# Reading a nanobody interface on a DUF4142 protein

The target, a DUF4142 domain-containing protein from Sphingomonadales (possibly one domain of it): MKKLHLILGFTSALALSACGGNETTTTTTNTVTTDNGVVVPADANLADNALTTGEPLSPAQKFVNEVGASDYFEVEAGKIAQDKAKAQTLKDFGKLMVEHHNASTEKLKTAAGKASPVIAPNPALNTEQEANLEALRQADDAAFDALYKTQQVAAHEKALAAVKAYAAGGEVAELKAFAKEAEKVVQAHLTKIKSL

The starting binder, a nanobody: QWQLVESGGGLVQAGGSLRLSCTASGFIYEIELDAWYRQTAGNEREWVAFILPDGITGYAKSVKGRFTISRDNAKNTVYLQMNSLKPEDTAVYYCATNVKDSSGIGNLHWGQGTPVTVSS

Computed backbone of the complex, before any changes:
């Protein structure tokens, strides 16, 4: 019997901005690395990843991990939407997300595999993505469609900014080319979800 | 330049009630969603409820019928009314707000958390 023993004072060390930030930050929230245990994947290409050494990730490695995680999030969210959405247009959008983000993952792996040195994606969902999937799983029927649409708009706006930034300033040519093509697809997705 | 400030947590006996508040202070360009999450030690954050700007709400099955999310737009405050509390509701409760910045990019922002303990 697992006792819920949380009378302990929860002193979260994550409260960075107790100072009352007066910054307007366009934050890349977060890849707060709350966790390293989720990621012992059996993915074939992780054996020699820089993550195993504890060194800071290169911009290319960060981009690859971020895009890979975004693709995984969109595939999982799209599966949920195919099942739970009430509007047929949102079920169809979910199917499109599964198809296109699986394809994006394959293109990402190809582009990362051509880098020198080779970059292996290590996609781990961040706290926001995990929270968003949990909300989709738990949302009741009356609320699902509005929640999914709201999340998809926010996720694709963020993805668009990320691929635009790497396309403009990325250091690995093969990944810049991937980002330029991904920008077109992400923009099309964003335009479509906003119309629904 | 803005922050979320949570309040209303504490210790309560099973069957009791608490009302959590989450106030956004400072300038906010555009709110897309307000939500409450909760977390027990060593576990991932569990979604509890959301409210959209148009008033659409949703709840986790474990709290539906017991918890009510609401918003006072004039005060930029989101509430979670928690009734019929159970020991299983013991957690740190976080408000979360998806806010667009002036560039149109939405990000989920978290409060500091407010602990709730429900004794049996």
């Amino acid at each position: 019997m697992k006792k819920l023993h949380l009378i302990l004072g929860f002193t979260s060390a994550l409260a960075l901005s107790a100072c009352g930030g007066n910054e307007t930050t366009t934050t890349t929230t977060n890849t707060v690395t709350t966790d390293n245990g989720v990621v012992v994947p059996a993915d074939a290409n992780l054996a020699d990843n820089a993550l195993t050494t504890g060194e800071p990730l290169s911009p290319a490695q960060k981009f690859v991990n971020e895009v890979g995680a975004s693709d995984y999030f969109e595939v999982e969210a799209g599966k949920i939407a195919q099942d739970k959405a009430k509007a047929q247009t949102l079920k169809d959008f979910g199917k499109l997300m599964v198809e296109h983000h699986n394809a994006s993952t394959e293109k990402l792996k190809t582009a990362a595999g051509k880098a020198s040195p080779v970059i292996a994606p290590n996609p781990a969902l961040n706290t926001e993505q995990e929270a968003n999937l949990e909300a989709l799983r738990q949302a009741d029927d009356a609320a699902f469609d509005a929640l999914y649409k709201t999340q998809q708009v926010a996720a694709h706006e963020k993805a668009l900014a990320a691929v635009k930034a790497y396309a403009a300033g990325g250091e690995v040519a093969e990944l810049k080319a991937f980002a330029k093509e991904a920008e077109k697809v992400v923009q099309a997705h964003l335009t479509k979800i906003k119309s629904l | 330049q803005w922050q979320l400030v949570e309040s209303g947590g504490g210790l309560v006996q099973a069957g009791g009630s608490l009302r959590l508040s989450c106030t956004a202070s400072g300038f906010i360009y555009e709110i897309e969603l307000d939500a409450w999450y909760r977390q027990t030690a060593g576990n991932e954050r569990e979604w509890v409820a959301f409210i959209l700007p148009d008033g659409i709400t949703g709840y986790a099955k474990s709290v539906k019928g017991r918890f009510t999310i609401s918003r006072d737009n004039a005060k930029n405050t989101v509430y979670l009314q928690m009734n019929s509390l159970k020991p299983e509701d013991t957690a740190v409760y976080y408000c979360a707000t998806n806010v667009k910045d002036s560039s149109g990019i939405g990000n989920l922002h978290w409060g500091q958390g407010t602990p709730v303990t429900v004794s049996s």

The site is mostly helical and lies between target residues T127 and A161. Nanobody framework residues Y37, W47 and W110 cover target A131 to A139, and K64 forms a salt bridge with target D140. Among the binder's loops, CDR2 rests against target A143, A146 and L147, CDR1 lies near target T150, and CDR3 reaches target E128, E157 and K158. Numbering is sequential along each chain and follows no antibody scheme.

All structures and binding effects here are computed predictions, not experimental results. Each mutant is made from and compared with the running best, initially the starting binder.

## CDR1 and CDR3

Q: Binder E32 sits near the like-charged target E157, and binder L33 grazes target L147 and T150. What follows from E to A at position 32 with L to Y at position 33?

A: Predicted affinity increases greatly, and this mutant becomes the running best. A32 lightly touches target T150, while Y33 lies against T150 and hydrogen-bonds to target N132. The binder shifts, and its L52 leaves target A146. Relief of charge repulsion and a larger contact surface may both help, but their shares cannot be separated.

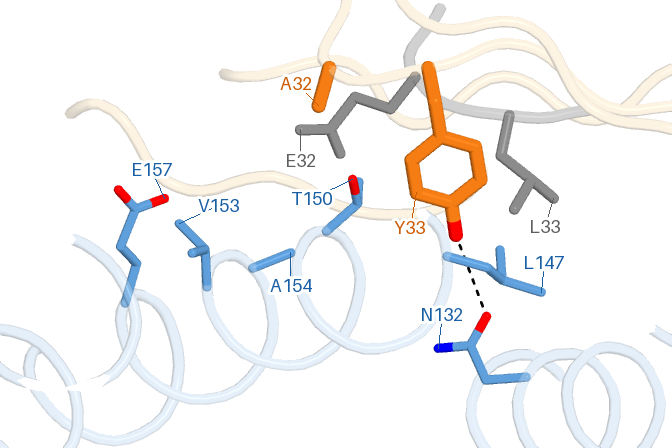
E to A at position 32 and L to Y at position 33 near target N132, T150 and E157, with old side chains gray, new ones orange and target residues blue. In every panel, a dashed line is a polar contact in that particular model; the text goes by what most predictions agree on, which may be fewer bonds.

Q: Binder Y29 has no stable contact, whereas I105 rests on target K158 and A161. How does Y to F at position 29 with I to V at position 105 fare?

A: The pair is strongly disfavored by the calculation, which finds no reliable placement for the binder. Valine's shorter reach may cost nonpolar contact, though an effect of F29 on loop shape is also possible.

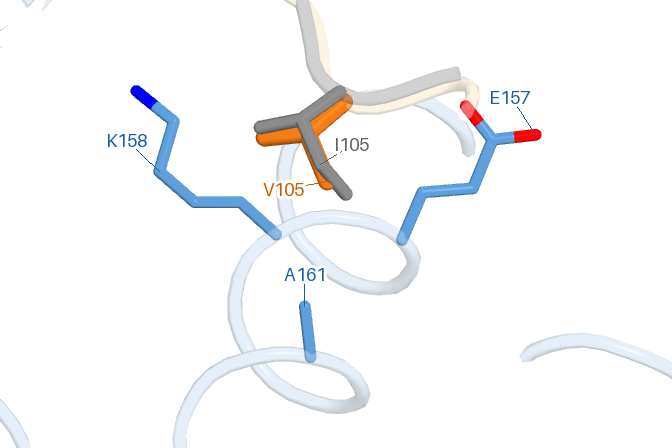
I to V at position 105, overlaid on the earlier pose beside target K158 and A161.

Q: Binder D101 lacks a steady partner, while L108 meets target E128 through packing and a backbone hydrogen bond. What happens with D to P at position 101 and L to F at position 108?

A: Predicted binding is weaker. In a shifted pose, P101 contacts target E157 and K158, F108 contacts target E128 and A131, and binder N98 hydrogen-bonds to E128. However, binder K100 loses its salt bridge to E157, and I105 leaves target K158 and A161. These losses seem to outweigh the gains.

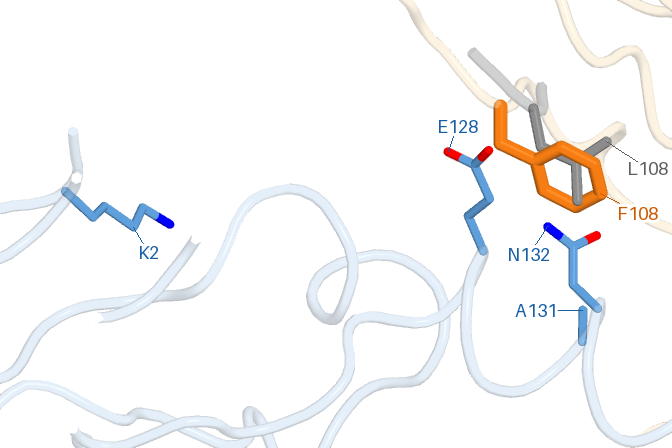
L to F at position 108, with target E128, A131 and N132.

Q: Binder Y33 engages target N132 and T150, and L108 holds target E128. What is the effect of Y to A at position 33 with L to D at position 108?

A: Predicted affinity decreases. The binder adopts a different pose, with A33 against target E128 and D108 against target N126 and T127, hydrogen-bonding to the latter. Losing the ring, or placing an acid beside E128, could destabilize the earlier arrangement.

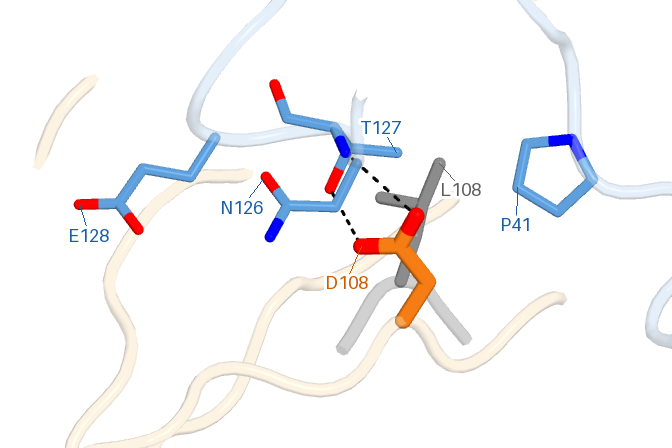
L to D at position 108 near target N126, T127 and E128, with the old binder overlaid on the new pose.

## Across the three loops

Q: In CDR2, F50 lies against target A146 and L147. What does F to K at position 50 do?

A: It is computed to be highly unfavorable, and no dependable complex emerges. Lysine probably suits this nonpolar patch poorly, replacing a broad ring with a charge that is costly to bury.

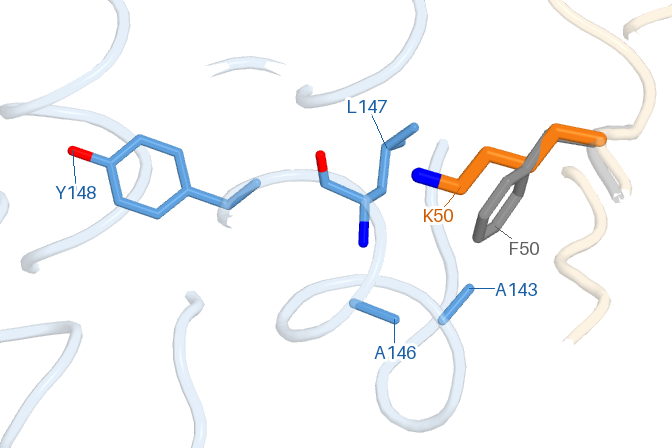
F to K at position 50, overlaid on the earlier pose near target A143, A146 and L147.

Q: Binder I28 makes no lasting contact, and the backbone of G106 hydrogen-bonds to target K158. What about I to T at position 28 with G to W at position 106?

A: Predicted binding is much weaker, with the binder's position uncertain. Tryptophan may crowd the loop or prevent a backbone shape that glycine allows, although T28 could contribute.

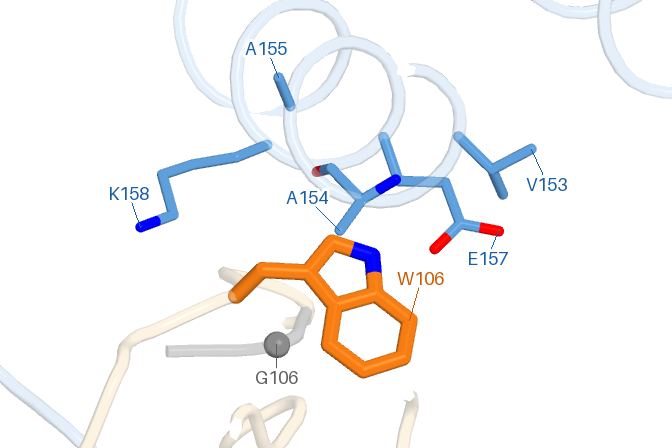
G to W at position 106, set on the earlier pose near target A154, E157 and K158.

Q: Binder N107 also hydrogen-bonds to target K158, while D101 has no regular partner. How does D to V at position 101 with N to Q at position 107 compare?

A: Predicted affinity decreases sharply, and the contacts cannot be assigned reliably. Glutamine keeps the amide but extends it by a carbon, which might spoil the hydrogen bond. V101 might also alter the loop.

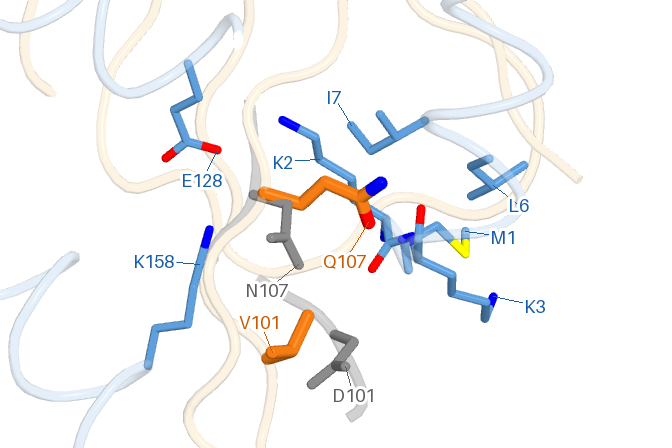
D to V at position 101 and N to Q at position 107, set on the earlier pose with target residues including E128 and K158.

Q: Binder N98 brushes target E128 and A154, and V99 has no consistent contact. What results from N to D at position 98 with V to T at position 99?

A: The calculation strongly disfavors this mutant and gives no trustworthy pose. Both mutations roughly preserve shape, which suggests a chemical cause, perhaps repulsion between D98 and target E128.

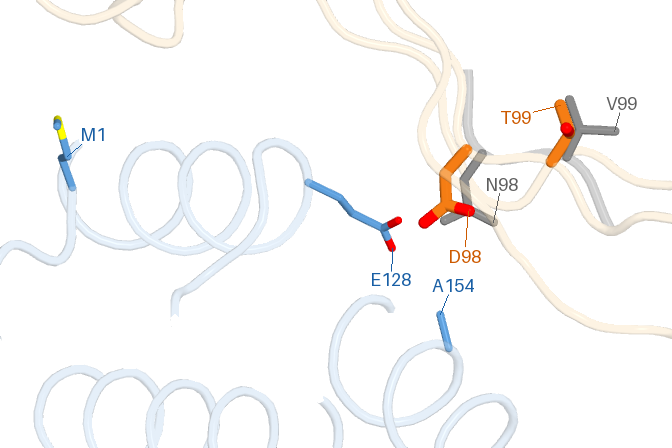
N to D at position 98 and V to T at position 99, with target E128 and A154.

Q: Binder L52 rests on target T150, while H109 has no stable partner. What comes of L to K at position 52 with H to R at position 109?

A: Together they are computed to be very unfavorable, leaving the binding mode unresolved. Leucine plausibly suits threonine's methyl group better than lysine does, but the part played by R109 is unknown.

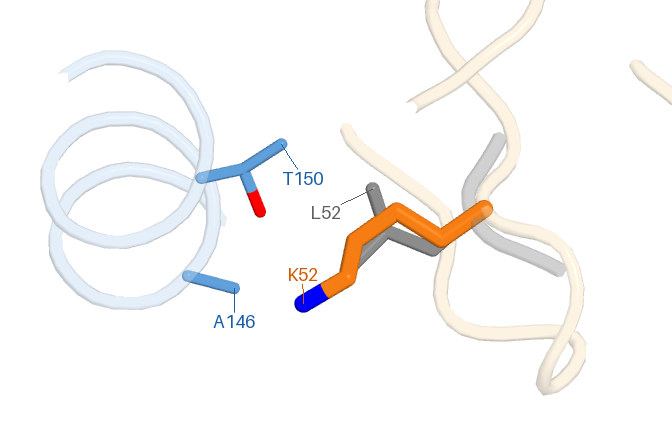
L to K at position 52, overlaid on the earlier pose beside target A146 and T150.

Q: G58 in CDR2 only just reaches target A143. How does G to H at position 58 fare?

A: Predicted affinity decreases greatly, and the binder has no well-defined placement. There may be too little room for a side chain here, or the backbone may need glycine's flexibility.

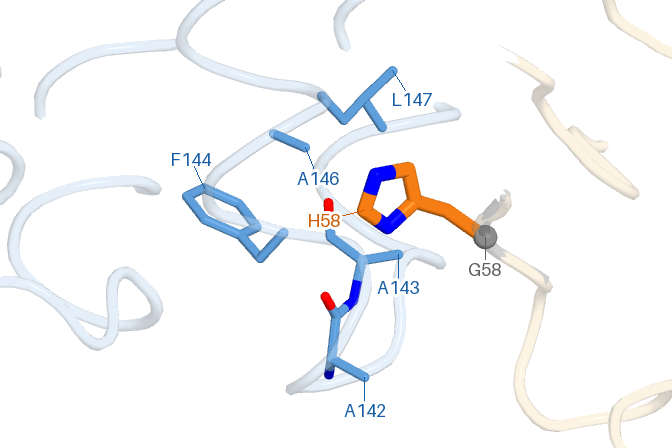
G to H at position 58, set on the earlier pose near target A142, A143 and F144.

Q: Binder G104 skims target E157, and H109 makes no persistent contact. What is expected from G to V at position 104 with H to D at position 109?

A: Predicted binding is far weaker, without a convincing pose. Branched valine could strain CDR3, and aspartate adds negative charge to a loop facing acidic target residues. Neither mutation is tested alone.

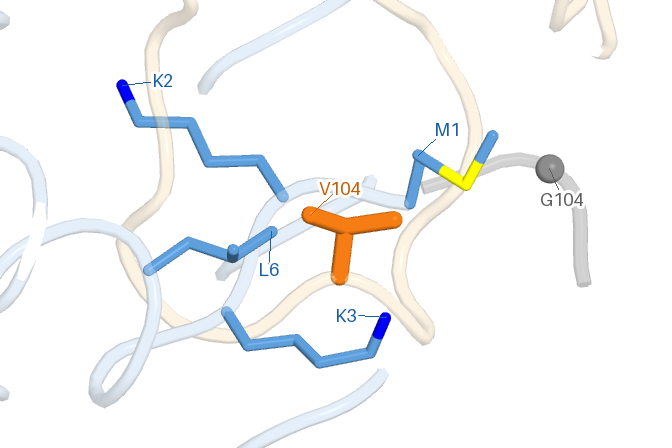
G to V at position 104, overlaid on the earlier pose with target M1, K2, K3 and L6.

## Around target T150, N132 and E128

Q: The running best still carries A32 and Y33, and its A32 lightly touches target T150. What does A to V at position 32 do?

A: It is strongly favored by the calculation and joins the running best. The pose shifts, yet V32 still only grazes T150, so the contacts do not explain the gain. Valine may help settle the shape of CDR1.

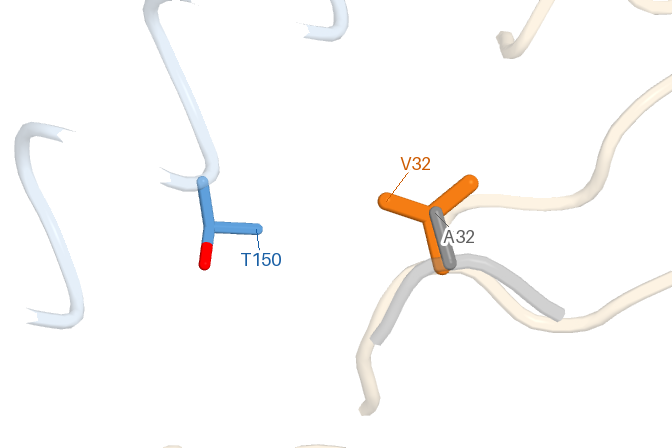
A to V at position 32 beside target T150.

Q: Binder Y33 hydrogen-bonds to target N132, and N98 makes marginal contact with target E128. What follows from Y to F at position 33 with N to M at position 98?

A: Predicted binding is stronger, and both mutations are carried forward. After a shift in pose, F33 merely brushes target N132 and T150, while M98 lies against E128. Methionine may fit the nonpolar stem of that glutamate, though neither mutation can take sole credit. The tyrosine hydrogen bond appears dispensable in this combination.

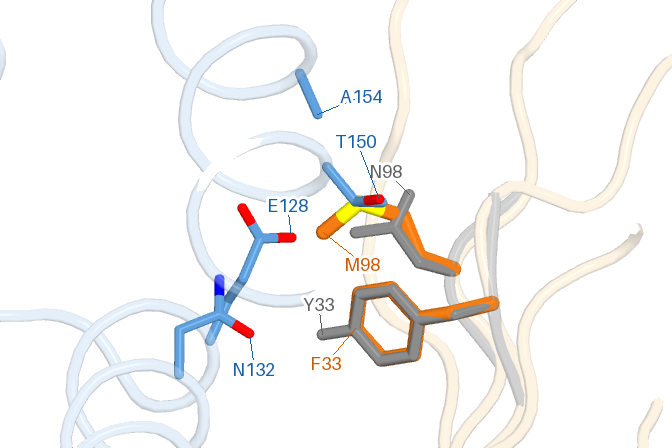
Y to F at position 33 and N to M at position 98 near target E128, N132 and T150, with the old binder overlaid on the new pose.

Q: Binder L108 sits against target E128 and hydrogen-bonds to it through the backbone. What is the effect of L to Y at position 108?

A: Predicted affinity decreases steeply. Y108 keeps both interactions and adds packing and a hydrogen bond with target N132. But the binder shifts, separating its M98 from target E128 and its W110 from target T127. The larger ring apparently gains contacts at its neighbors' expense.

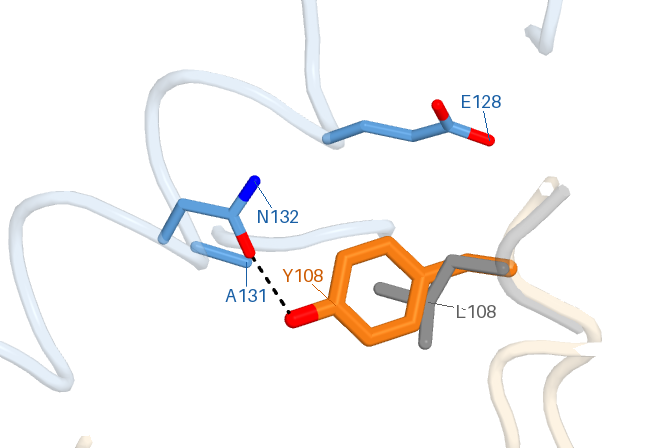
L to Y at position 108 near target E128, A131 and N132, with the old binder overlaid on the new pose.

## The flanks of CDR2 and CDR3

Q: Binder G58 now lightly contacts target D140 and A143. What happens with G to P at position 58?

A: This mutation is computed to be highly unfavorable, and no reliable pose is found. Proline adds bulk and restricts the backbone. As with histidine, the result suggests a need for glycine's small size or freedom.

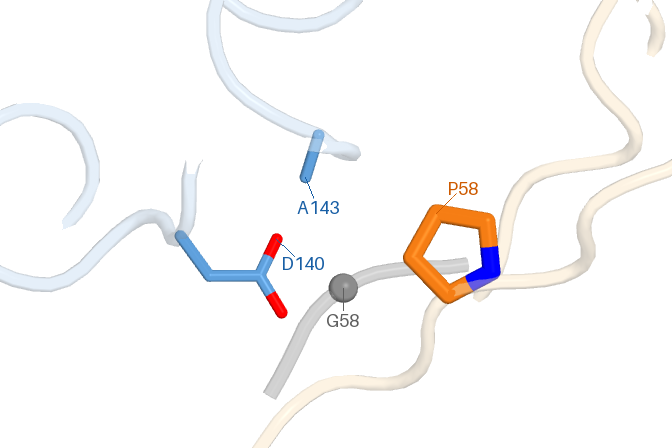
G to P at position 58, with target D140 and A143.

Q: Binder T57 grazes target A143, and L108 engages target E128. How does T to W at position 57 combine with L to Y at position 108?

A: Predicted binding is much weaker. The pose shifts, and W57 finds no stable partner. Y108 contacts E128 and hydrogen-bonds to target N132 but lacks the backbone bond, while binder F33 settles against target T150. Since Y108 alone is strongly disfavored, it may suffice to explain the result.

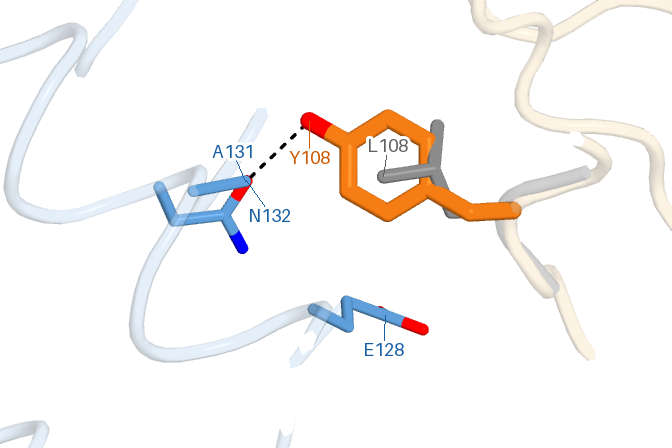
L to Y at position 108 beside target E128, A131 and N132, with the old binder placed on this mutant's pose.

Q: Binder Y59 skims target Q138 and D140, and H109 has no steady partner. What results from Y to R at position 59 with H to L at position 109?

A: The pair is heavily disfavored by the calculation. Neither new residue makes lasting contact, but the binder shifts, its W47 leaves target E134, and its N107 loses the hydrogen bond to target K158. The harm therefore seems indirect.

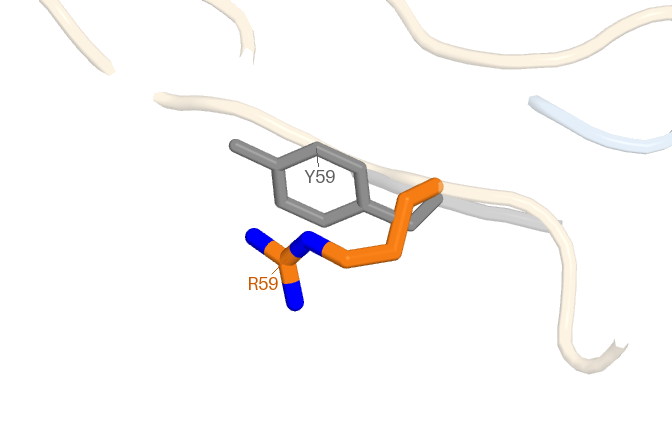
Y to R at position 59, with the old binder overlaid on the new pose and no target residue close enough to draw.

## The whole interface

The best design overall: QWQLVESGGGLVQAGGSLRLSCTASGFIYEIVFDAWYRQTAGNEREWVAFILPDGITGYAKSVKGRFTISRDNAKNTVYLQMNSLKPEDTAVYYCATMVKDSSGIGNLHWGQGTPVTVSS

It differs from the start by E to V at position 32, L to F at position 33 and N to M at position 98. Its predicted binding is far stronger, and its interface is modelled with confidence.

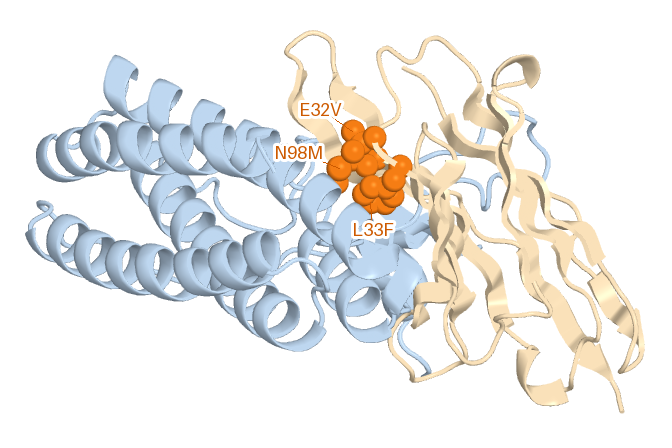
The final complex, with the target pale blue, the binder pale orange and side chains that differ from the start as orange spheres.

The predictions favor a largely nonpolar binding face. Binder aromatics Y37, W47 and W110 cover the target from T127 to A139, while binder F50, L52 and I56 meet target A143, A146, L147 and T150. Binder lysines K64 and K100 pair with target D140 and E157. In CDR3, I105 supplies nonpolar contact with target K158 and A161, the G106 backbone and N107 hydrogen-bond to K158, and M98 and L108 lie against target E128.

Single mutations give the clearest predicted preferences in the binder: valine over alanine at 32, phenylalanine over lysine at 50, glycine over histidine or proline at 58, and leucine over tyrosine at 108. F33 and M98 are favored as a pair. Paired mutations suggest, less firmly, avoiding acids near target E128 or E157, charge at binder position 52, and bulk in place of the CDR3 glycines. The calculation also tends to disfavor new contacts that displace those already holding the binder in place.